# Design review: an antibody Fv against a gamma carbonic anhydrase family protein

Target, a gamma carbonic anhydrase family protein from Actinomycetes: MLTAEDGEVRTGANVVVMENALIRGRGRHPAVLGDAVLIGPHAHINGATVEDEVFVATGVSMFPGAVAGTGSELRINSVLHVNSRLLPGVVVPIGWVAVGDPAELYSPDRHAEIWEIQRALDFEGTVYGVPADTPMRTIMARQADYYAAHLYDRRHAGR

Starting Fv: VH: QVQLQQSGAELMNPGASVKISCKSTGYPIKYNMMEWVKQRPGHGLEWMGEIIPGTGEINHNEKFKGKAIFTADASSNTAYMELSSLTSEDSAVYYCARPRGGRLAGLNYWGQGTLVTVSA VL: DVLMTQTPLSLPVSLGDQASISCRSSQTLLDFYGMNDLEWYLQKPGQSPKLLIYKASFRYSGVPDRVSGSGSGTDFTLKISRVEAEDLGVYYCFQTFQYPYTFGGGTKLEIK

Co-folded model of the target and the binder:
């Protein structure tokens, strides 16, 4: 499924997208797929760039601002984190997290190391549109106001 | 530009061990696999195994498990293969090779080969 | 292990001929993603192997259009539409579908 939310989705030639993959733009981060790309089942490409000849396996998540370099591979259930860049030809192991620019590869049990790098990559600004270190209470208040407005619209549409 | 430079030819006695190096220039080795391939005189190519230096993951052809040990040093950008308990069956040219990328590419880069000769 | 059988073992040709080399695997090389995990290599005398074709049918950069790969599943073919001197050597198919990865036995393309 190809969708956009404030952003575009663009693709090159010879792109294969398999079952239940979701490709979407996210704000200032369009989803961009190059030539000869395979997007595996259940993959989520969220405002990220997939360069030429990249293989994105089953269940892979790519976060906004991420770039998978030419010829790289993200194996089953791996992650390319926010604003992180895989160098060309890099292979991310099954279930591992690639984070940073250029990305380093971490097993998922190394959460503290991943978190330190992720935090420096402006996750809050990229995902929520807020300054770094914005309290969760403030982020959730903005989200709650957004959903309250949508709830009102749906109630009237159903009549 | 990626290049793989292997160590020079080795003349070895039976029962000895030898360590072959494969130095990569133009691309860090830690983020992709390095393959090792054997070619005996008058025979075809035989896949020995691979290492991913960044994770330490090793996949052997079972035939060579116990014969070949794969290691790597990411800081010197060099992969190694050590052959132990050498016999005349180990006399061959050994290649290191690596892909340009993951599954959507073949072995684009090959070392020049290292001839190992085990005296009879 | 996946057995890779190449035929013929030796293929004598005249320059300008069409050449066709067969590679058959003992099981399918078509993976879950619809890709055939088969590669073709050329090894000239005294040189390392060189990649020609990956995923059964995609030419590597710099490989001339006269060289093509085809096939799916268990039967694969490499074709050279007009043989030139630079095409001479030993051709190998190679599967990366499952461990251990295996090469075919090779096909020597040589002048009659």
């Amino acid at each position: 499924m190809l969708t956009a939310e404030d952003g575009e989705v663009r693709t090159g030639a010879n792109v294969v997208v398999m079952e239940n993959a979701l490709i979407r733009g996210r704000g200032r981060h369009p989803a961009v797929l190059g030539d000869a790309v395979l997007i595996g089942p259940h993959a989520h490409i969220n405002g990220a760039t997939v360069e030429d000849e990249v293989f994105v396996a089953t269940g892979v998540s790519m976060f906004p601002g991420a770039v998978a370099g030419t010829g790289s591979e993200l194996r089953i259930n791996s992650v390319l984190h926010v604003n992180s860049r895989l160098l060309p030809g890099v292979v991310v192991p099954i279930g591992w997290v690639a984070v940073g620019d250029p990305a380093e590869l971490y097993s998922p049990d190394r959460h503290a190391e991943i978190w330190e790098i992720q935090r420096a990559l402006d996750f809050e600004g990229t995902v929520y549109g807020v300054p770094a270190d914005t309290p969760m209470r403030t982020i959730m208040a903005r989200q709650a106001d957004y959903y309250a407005a949508h709830l009102y619209d749906r109630r009237h549409a159903g009549r | 530009q990626v290049q793989l430079q292997q160590s020079g030819a080795e003349l070895m006695n039976p029962g000895a061990s030898v360590k072959i190096s494969c130095k990569s220039t133009g691309y860090p080795i830690k983020y992709n696999m390095m393959e090792w391939v054997k070619q005996r005189p008058g025979h075809g190519l035989e896949w020995m195994g691979e290492i991913i230096p960044g994770t330490g993951e090793i996949n052997h052809n079972e035939k060579f498990k116990g014969k070949a040990i794969f290691t790597a040093d990411a800081s010197s950008n060099t992969a190694y293969m050590e052959l132990s308990s050498l016999t005349s069956e180990d006399s061959a040219v050994y290649y290191c090779a690596r892909p340009r990328g993951g599954r959507l590419a073949g072995l684009n880069y090959w070392g020049q080969g290292t001839l190992v000769t085990v005296s009879a | 292990d996946v057995l890779m059988t190449q035929t013929p073992l030796s293929l004598p040709v005249s320059l300008g001929d069409q050449a066709s080399i067969s590679c058959r695997s003992s099981q399918t090389l078509l993976d879950f993603y619809g890709m055939n995990d088969l590669e073709w290599y050329l090894q000239k005398p005294g040189q390392s192997p060189k990649l020609l074709i990956y995923k059964a049918s995609f030419r590597y950069s710099g490989v001339p259009d006269r060289v093509s790969g085809s096939g799916s599943g268990t039967d694969f073919t490499l074709k050279i539409s007009r043989v030139e001197a630079e095409d001479l050597g030993v051709y190998y198919c190679f599967q990366t579908f499952q461990y251990p990865y295996t090469f075919g036995g090779g096909t020597k393309l040589e002048i009659k």

The site comprised target strand residues such as Leu38, Glu104 and Leu105, and loops carrying Glu53, Phe55, Gly71 to Arg75 and Leu87 to Trp96. At the start, heavy CDR-H1 lay along Pro88 to Val91 and reached Glu104, CDR-H2 touched Trp96, and CDR-H3 met Glu53, Phe55, Gly71 and Glu73. Light CDR-L1 covered the patch around Leu38 and Thr58.

All structures here were computed, and every verdict on binding is a prediction from a modeled interface rather than a measurement. Each variant was compared with the baseline, the best design up to that point. Binder residues are marked heavy or light and numbered sequentially along each chain; unmarked residues are the target's.

## 1. Heavy Met33 and light Tyr99

Lysine in place of heavy Met33, with phenylalanine in place of light Tyr99, gave what was likely a better binder than the starting design. The CDR-H1 methionine had only grazed Arg75, and the lysine made no lasting contact. The CDR-L3 position stayed clear of the target with either ring. The contacts did not explain the gain, but both mutations entered the baseline.

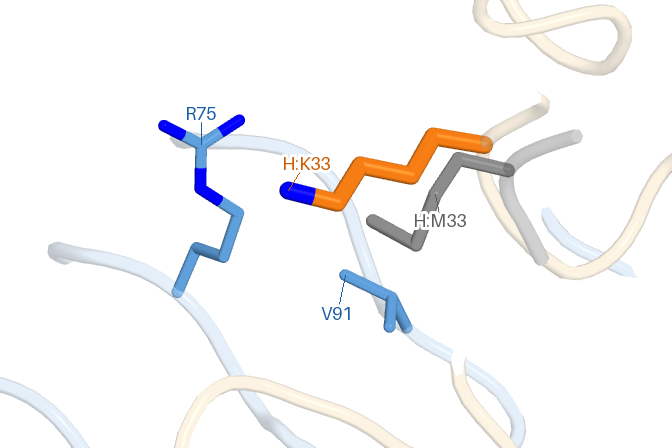
Lysine (orange) in place of heavy Met33 (gray), with target Arg75 and Val91 (blue). The close-ups each come from a single predicted structure, whose polar contacts are dashed; some don't hold up in repeat predictions, and the text doesn't count them.

## 2. Heavy Arg103 and Leu104

Our calculations indicated that phenylalanine in place of heavy Arg103, with valine in place of heavy Leu104, strongly favored complex formation. The CDR-H3 arginine had rested on Phe55 and Glu73, its backbone hydrogen-bonded to the latter. The phenylalanine instead lay against Ala36, Leu38 and Glu53 and made a backbone-to-backbone hydrogen bond with Glu53. The valine kept the leucine's contact with Glu53 but left Phe55.

Elsewhere, heavy Pro28 gained Leu87 and heavy Tyr31 engaged Glu104 and Leu105 more closely, while heavy Thr55 left Trp96. An aromatic ring plausibly suited the nonpolar Ala36 and Leu38 surface, though neither mutation was tested alone. Both were carried forward.

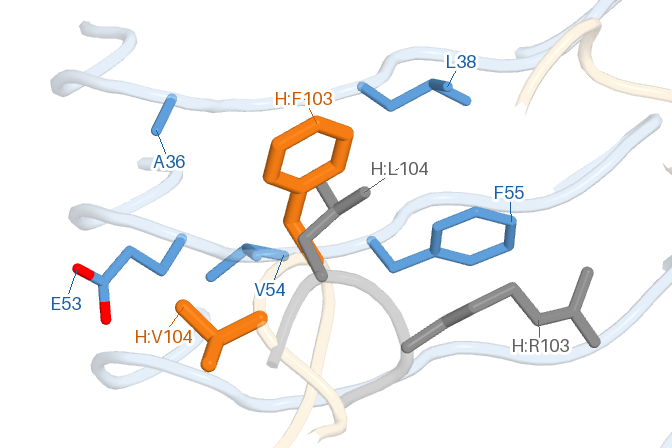
Phenylalanine and valine in place of heavy Arg103 and Leu104, the old binder laid onto the new pose, with target Ala36, Leu38, Glu53 and Phe55.

## 3. Heavy Gly101

Serine in place of heavy Gly101 was predicted to be detrimental to binding. The glycine had brushed Glu53 and Gly71, and the serine added only glancing contacts with Glu73, Gly89 and Val91. Heavy Lys33 gained a salt bridge to Glu73, but heavy Arg100 no longer lay against Glu53. A side chain here may have disturbed the seating of CDR-H3. The baseline stood.

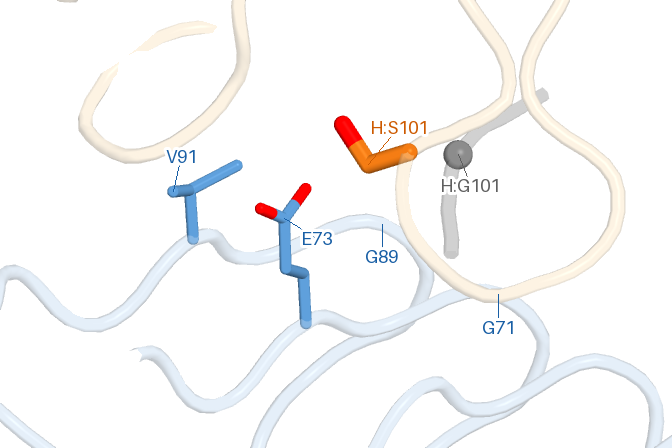
Serine in place of heavy Gly101, with target Gly71, Glu73, Gly89 and Val91.

## 4. Heavy Tyr31 and light Phe32

Methionine in place of heavy Tyr31, together with tyrosine in place of light Phe32, appeared highly unfavorable to binding in the model. The variant could not be placed reliably on the target and was dropped. Heavy Tyr31 had lain against Val90, Glu104 and Leu105, hydrogen-bonding to Glu104 and to the backbones of Val91 and Leu105. Light Phe32 had merely skimmed Met18, Pro41 and Thr58. That made the heavy mutation the likelier cause, though the pair could not establish it.

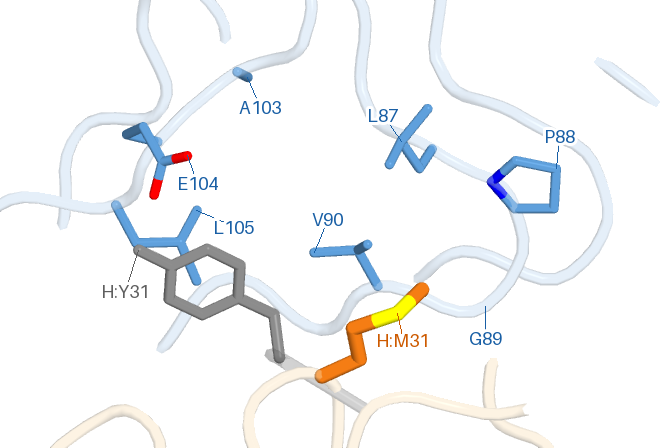
Methionine in place of heavy Tyr31, with target Val90, Glu104 and Leu105.

## 5. Heavy Pro28 and Lys33

The variant with phenylalanine in place of heavy Pro28 and histidine in place of heavy Lys33 was classed as affinity-reducing in the predictions. The phenylalanine kept the proline's contact with Leu87. In the baseline pose the lysine now leaned on Val91, close to the like-charged Arg75, whereas the histidine hardly reached either. Heavy Tyr27 lost Pro88, and heavy Asn32 lost its bond to the Gly89 backbone. CDR-H1 may have loosened through either mutation, and neither was kept.

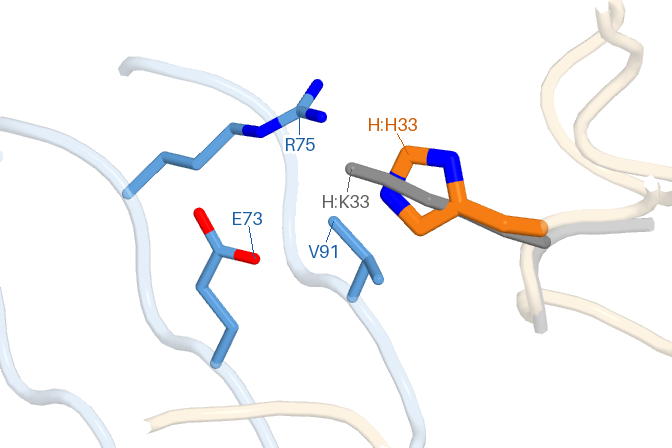
Histidine in place of heavy Lys33, with target Glu73, Arg75 and Val91.

## 6. Heavy Tyr31 and Ile52

Methionine in place of heavy Tyr31, paired with valine in place of heavy Ile52, seemed to diminish predicted affinity sharply. No dependable pose emerged, and the baseline stayed. Methionine lacked the tyrosine's ring and hydroxyl, while valine shortened a CDR-H2 side chain that had rested on Val91. Both mutations therefore affected the grip on the Val90 and Val91 segment, and their shares could not be separated.

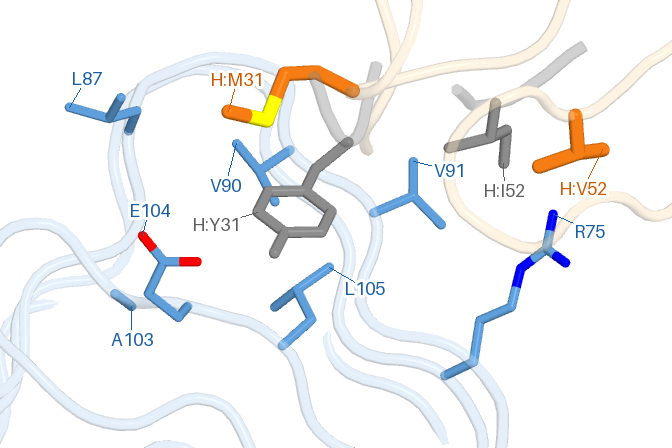
Methionine and valine in place of heavy Tyr31 and Ile52, with target Val90, Val91, Glu104 and Leu105.

## 7. Heavy Tyr31

Threonine in place of heavy Tyr31 gave what was likely a far poorer binder than the baseline. This mutation alone left the complex without a trustworthy pose, and it was discarded. Threonine offered a hydroxyl, but presumably on too short a side chain to cover Val90 and Leu105 while bonding to Glu104.

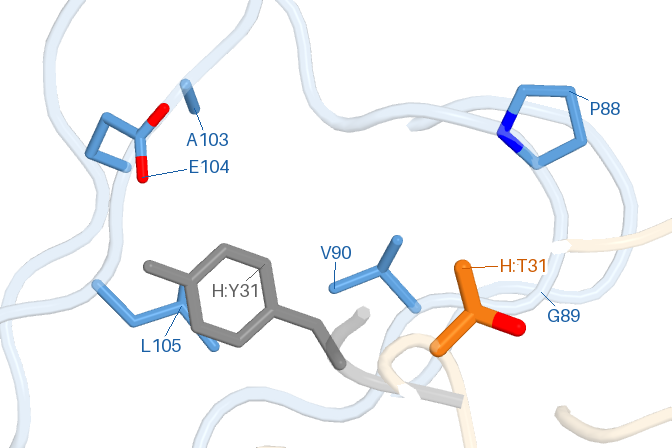
Threonine in place of heavy Tyr31, with target Val90, Glu104 and Leu105.

## 8. Heavy Asn32 and Gly102

By our calculations, aspartate in place of heavy Asn32 and glutamate in place of heavy Gly102 strongly disfavored complex formation. The binding arrangement became uncertain, and the pair was dropped. The asparagine had hydrogen-bonded to the backbones of Pro88 and Gly89, and the glycine backbone to that of Gly71. Aspartate lacked the asparagine's side-chain donor, and glutamate brought bulk and negative charge near Glu73. Either could have been responsible.

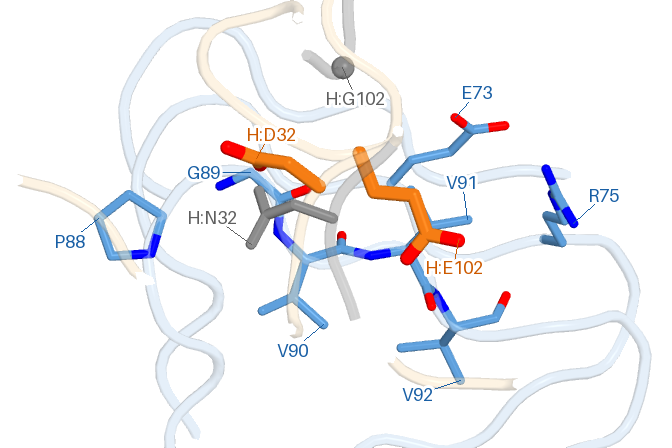
Glutamate and aspartate in place of heavy Gly102 and Asn32, the variant laid onto the earlier pose, with target Glu73, Pro88 and Gly89.

## 9. Heavy Ile52 and light Phe32

Applied together, valine in place of heavy Ile52 and glutamate in place of light Phe32 were predicted to be very detrimental to binding. The valine fell short of Val91, and the glutamate, like the phenylalanine, only skimmed the target, now at Met18, Thr58 and Ile76. Heavy Pro28 lost Leu87 and heavy Asn32 loosened from Pro88 and Gly89, although heavy Thr55 reached Trp96 and the heavy Gly102 backbone bonded to Glu73. Lost packing or a charge beside nonpolar residues could each have contributed. The baseline was retained.

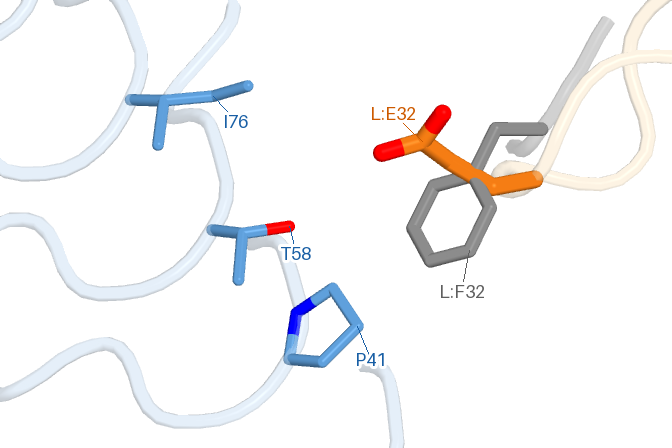
Glutamate in place of light Phe32, with target Pro41, Thr58 and Ile76.

## 10. Heavy Thr55

Valine in place of heavy Thr55 appeared favorable to binding in the model. The CDR-H2 threonine had rested on Pro93, and the valine reached Trp96 as well. Exchanging a hydroxyl for a methyl preserved the branched shape and probably suited these two rings better. Heavy Lys33 also gained a salt bridge to Glu73, while heavy Asn32 lost its bond to the Gly89 backbone. This variant became the baseline.

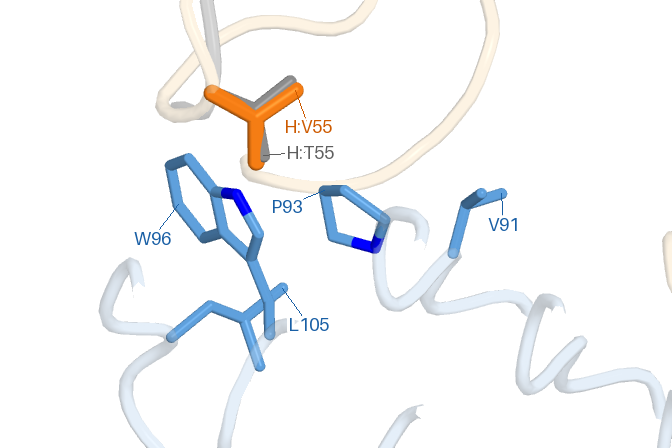
Valine in place of heavy Thr55, with target Pro93 and Trp96.

## 11. Heavy Glu57

Leucine in place of heavy Glu57 was classed as reducing predicted affinity. The CDR-H2 glutamate had formed a salt bridge with Arg75, which the leucine traded for contact with Pro93. The charge pair was apparently worth more than the added nonpolar packing, and the glutamate stayed.

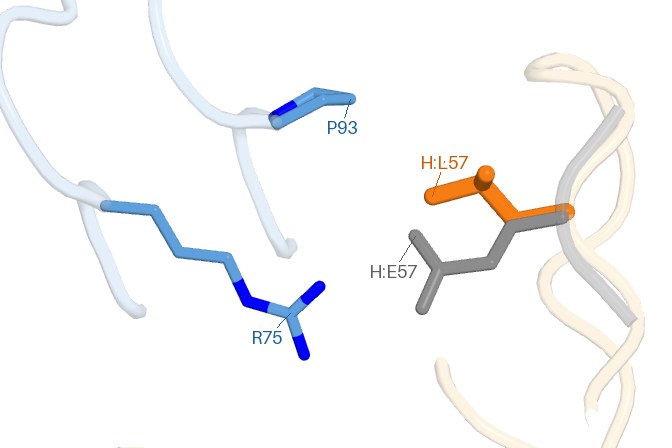
Leucine in place of heavy Glu57, with target Arg75 and Pro93.

## 12. Heavy Tyr27

Leucine in place of heavy Tyr27 seemed to leave predicted affinity intact. Both side chains lay against Pro88, suggesting that this CDR-H1 position needed a nonpolar surface more than a ring or hydroxyl. With no clear gain, the baseline kept its tyrosine.

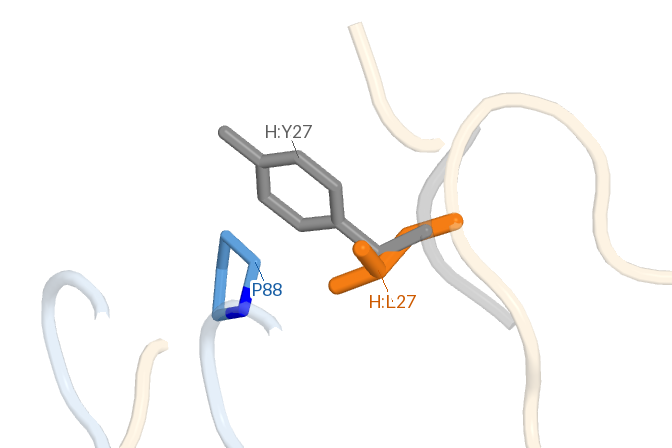
Leucine in place of heavy Tyr27, with target Pro88.

## 13. Heavy Gly102

Serine in place of heavy Gly102 likely made a much poorer binder than the baseline. The serine pressed against Phe55 and Glu73, and the backbone bond to Gly71 disappeared. Heavy Phe103 also lost its backbone bond to Glu53, and light Tyr33 came away from Gly40 and Ala57. Even a small, uncharged side chain apparently kept CDR-H3 from lying flush with the target backbone. It was not kept.

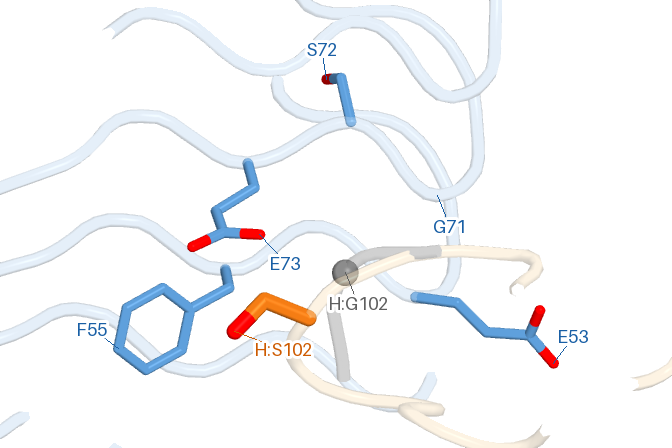
Serine in place of heavy Gly102, with target Glu53, Phe55, Gly71 and Glu73.

## 14. Heavy Ile52 and light Tyr33

The calculations indicated that valine in place of heavy Ile52, with methionine in place of light Tyr33, strongly disfavored complex formation. The CDR-L1 tyrosine had nestled among Met18, Leu38, Gly40, Pro41, Phe55 and Ala57, hydrogen-bonding to the side chain and backbone of Thr58. Methionine retained only Leu38 and Phe55, and the valine again missed Val91. A new bond from heavy Tyr27 to the Pro88 backbone did not compensate.

Losing the tyrosine's ring and hydroxyl was a plausible cause, but the valine had appeared only in poorly performing pairs and might have shared the blame. Both were dropped.

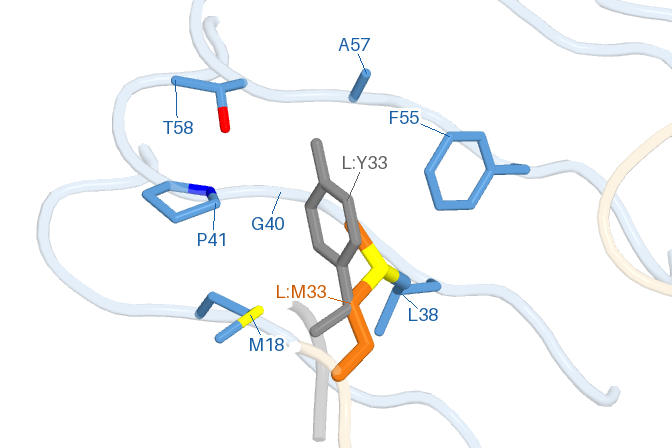
Methionine in place of light Tyr33, with target Met18, Leu38, Pro41, Phe55 and Thr58.

## 15. Heavy Tyr31

Arginine in place of heavy Tyr31 was predicted to be severely detrimental to binding. Although arginine could in principle pair with Glu104, no convincing pose was found, and the tyrosine stayed. Taken with methionine and threonine, this suggested that length, a hydroxyl or charge alone could not replace a flat ring bearing a hydrogen-bonding tip.

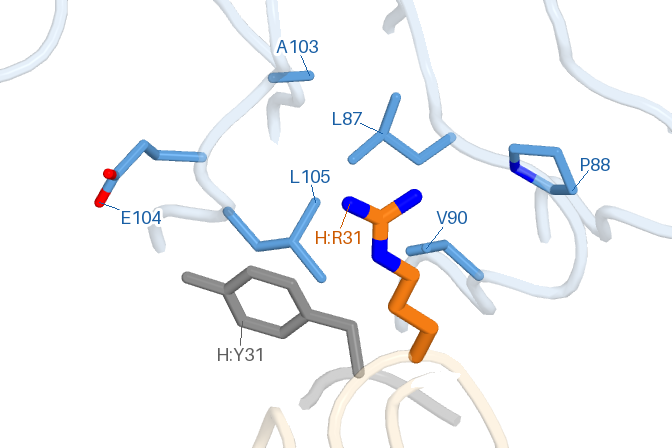
Arginine in place of heavy Tyr31, with target Val90, Glu104 and Leu105.

## 16. Heavy Pro28 and Gly101

Methionine in place of heavy Pro28, with histidine in place of heavy Gly101, appeared unfavorable to modeled binding. The methionine gave up Leu87. The histidine went beyond the glycine's faint contacts, lying against Val91 and Glu73 and hydrogen-bonding to the latter. However, heavy Lys33 lost both of those partners, and heavy Phe103 lost Leu38. As with serine, a side chain at this CDR-H3 position may have gained contacts at its neighbors' expense, though the proline mutation could also have mattered. The baseline stood.

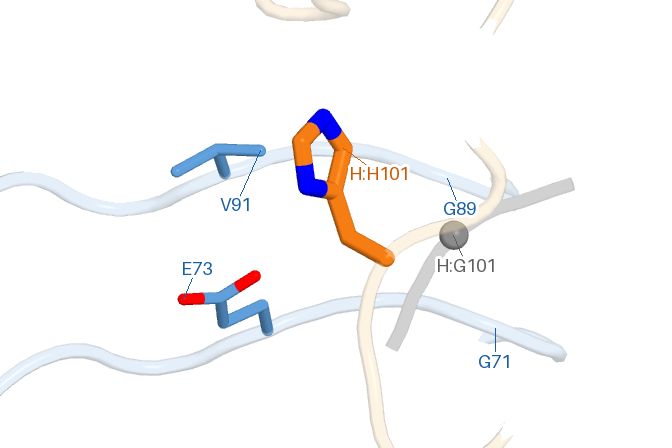
Histidine in place of heavy Gly101, with target Gly71, Glu73, Gly89 and Val91.

## 17. Heavy Gly102

Valine in place of heavy Gly102 was classed as strongly affinity-reducing in the predictions. Like serine, it met Phe55 and Glu73 while the backbone bonds to Gly71 and, from heavy Phe103, to Glu53 vanished. Heavy Val55 also left Trp96, and light Tyr33 left Gly40. With polar, charged and nonpolar replacements all faring badly, the likeliest need was for no side chain at all. The glycine was retained.

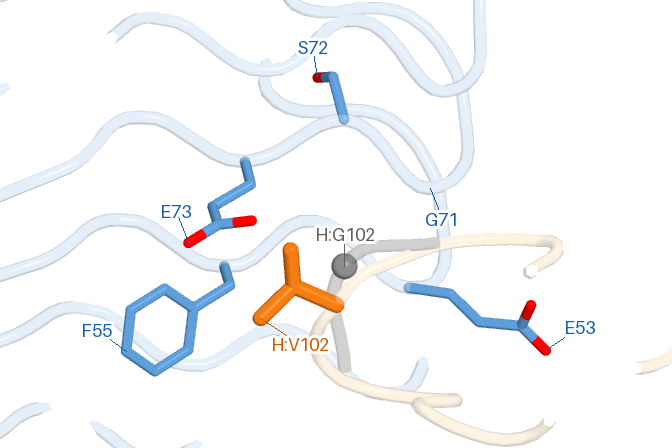
Valine in place of heavy Gly102, with target Glu53, Phe55, Gly71 and Glu73.

## The resulting design

The best design was variant 10, which carried heavy Lys33, Val55, Phe103 and Val104 and light Phe99. It was predicted to bind far better than the starting Fv, with a confidently modeled interface.

Final Fv: VH: QVQLQQSGAELMNPGASVKISCKSTGYPIKYNKMEWVKQRPGHGLEWMGEIIPGVGEINHNEKFKGKAIFTADASSNTAYMELSSLTSEDSAVYYCARPRGGFVAGLNYWGQGTLVTVSA VL: DVLMTQTPLSLPVSLGDQASISCRSSQTLLDFYGMNDLEWYLQKPGQSPKLLIYKASFRYSGVPDRVSGSGSGTDFTLKISRVEAEDLGVYYCFQTFQFPYTFGGGTKLEIK

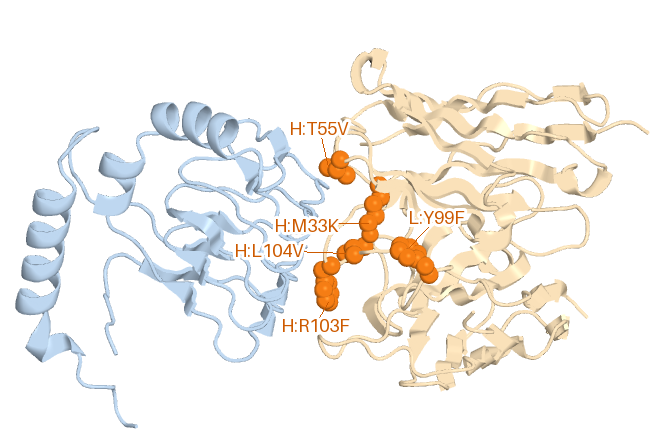
The final complex, with the target in pale blue, the binder in pale orange and side chains that differ from the start as orange spheres.

## What this target wants from a binder

The predictions favored a tyrosine anchor on each chain. Heavy Tyr31 covered Val90 and Leu105 and bonded to Glu104, and no tested replacement preserved a reliable pose. Light Tyr33 filled the patch from Met18 to Thr58, although its only replacement came with a second mutation.

In CDR-H3, they favored heavy Gly101 and especially heavy Gly102, followed by the pair of heavy Phe103 and Val104. This arrangement allowed backbone bonds to Gly71 and Glu53 and put a ring against Leu38.

Nonpolar side chains suited the Leu87 to Trp96 stretch: heavy Val55 on Pro93 and Trp96, and either tyrosine or leucine at heavy position 27 on Pro88. Heavy Pro28 on Leu87 and heavy Ile52 on Val91 also looked worth keeping, on evidence from paired mutations only. Among the charge pairs, heavy Glu57 with Arg75 was supported by a single mutation. The salt bridges from heavy Lys30 to Glu104, heavy Lys33 to Glu73 and heavy Arg100 to Glu53 were present but never tested in isolation.

The predictions argued against replacing the anchor tyrosines, adding side chains at the two CDR-H3 glycines, or trading the Arg75 salt bridge for nonpolar contact. Less certainly, they disfavored acidic residues at heavy position 32 and light position 32. New contacts tended not to pay when they came at the cost of established ones.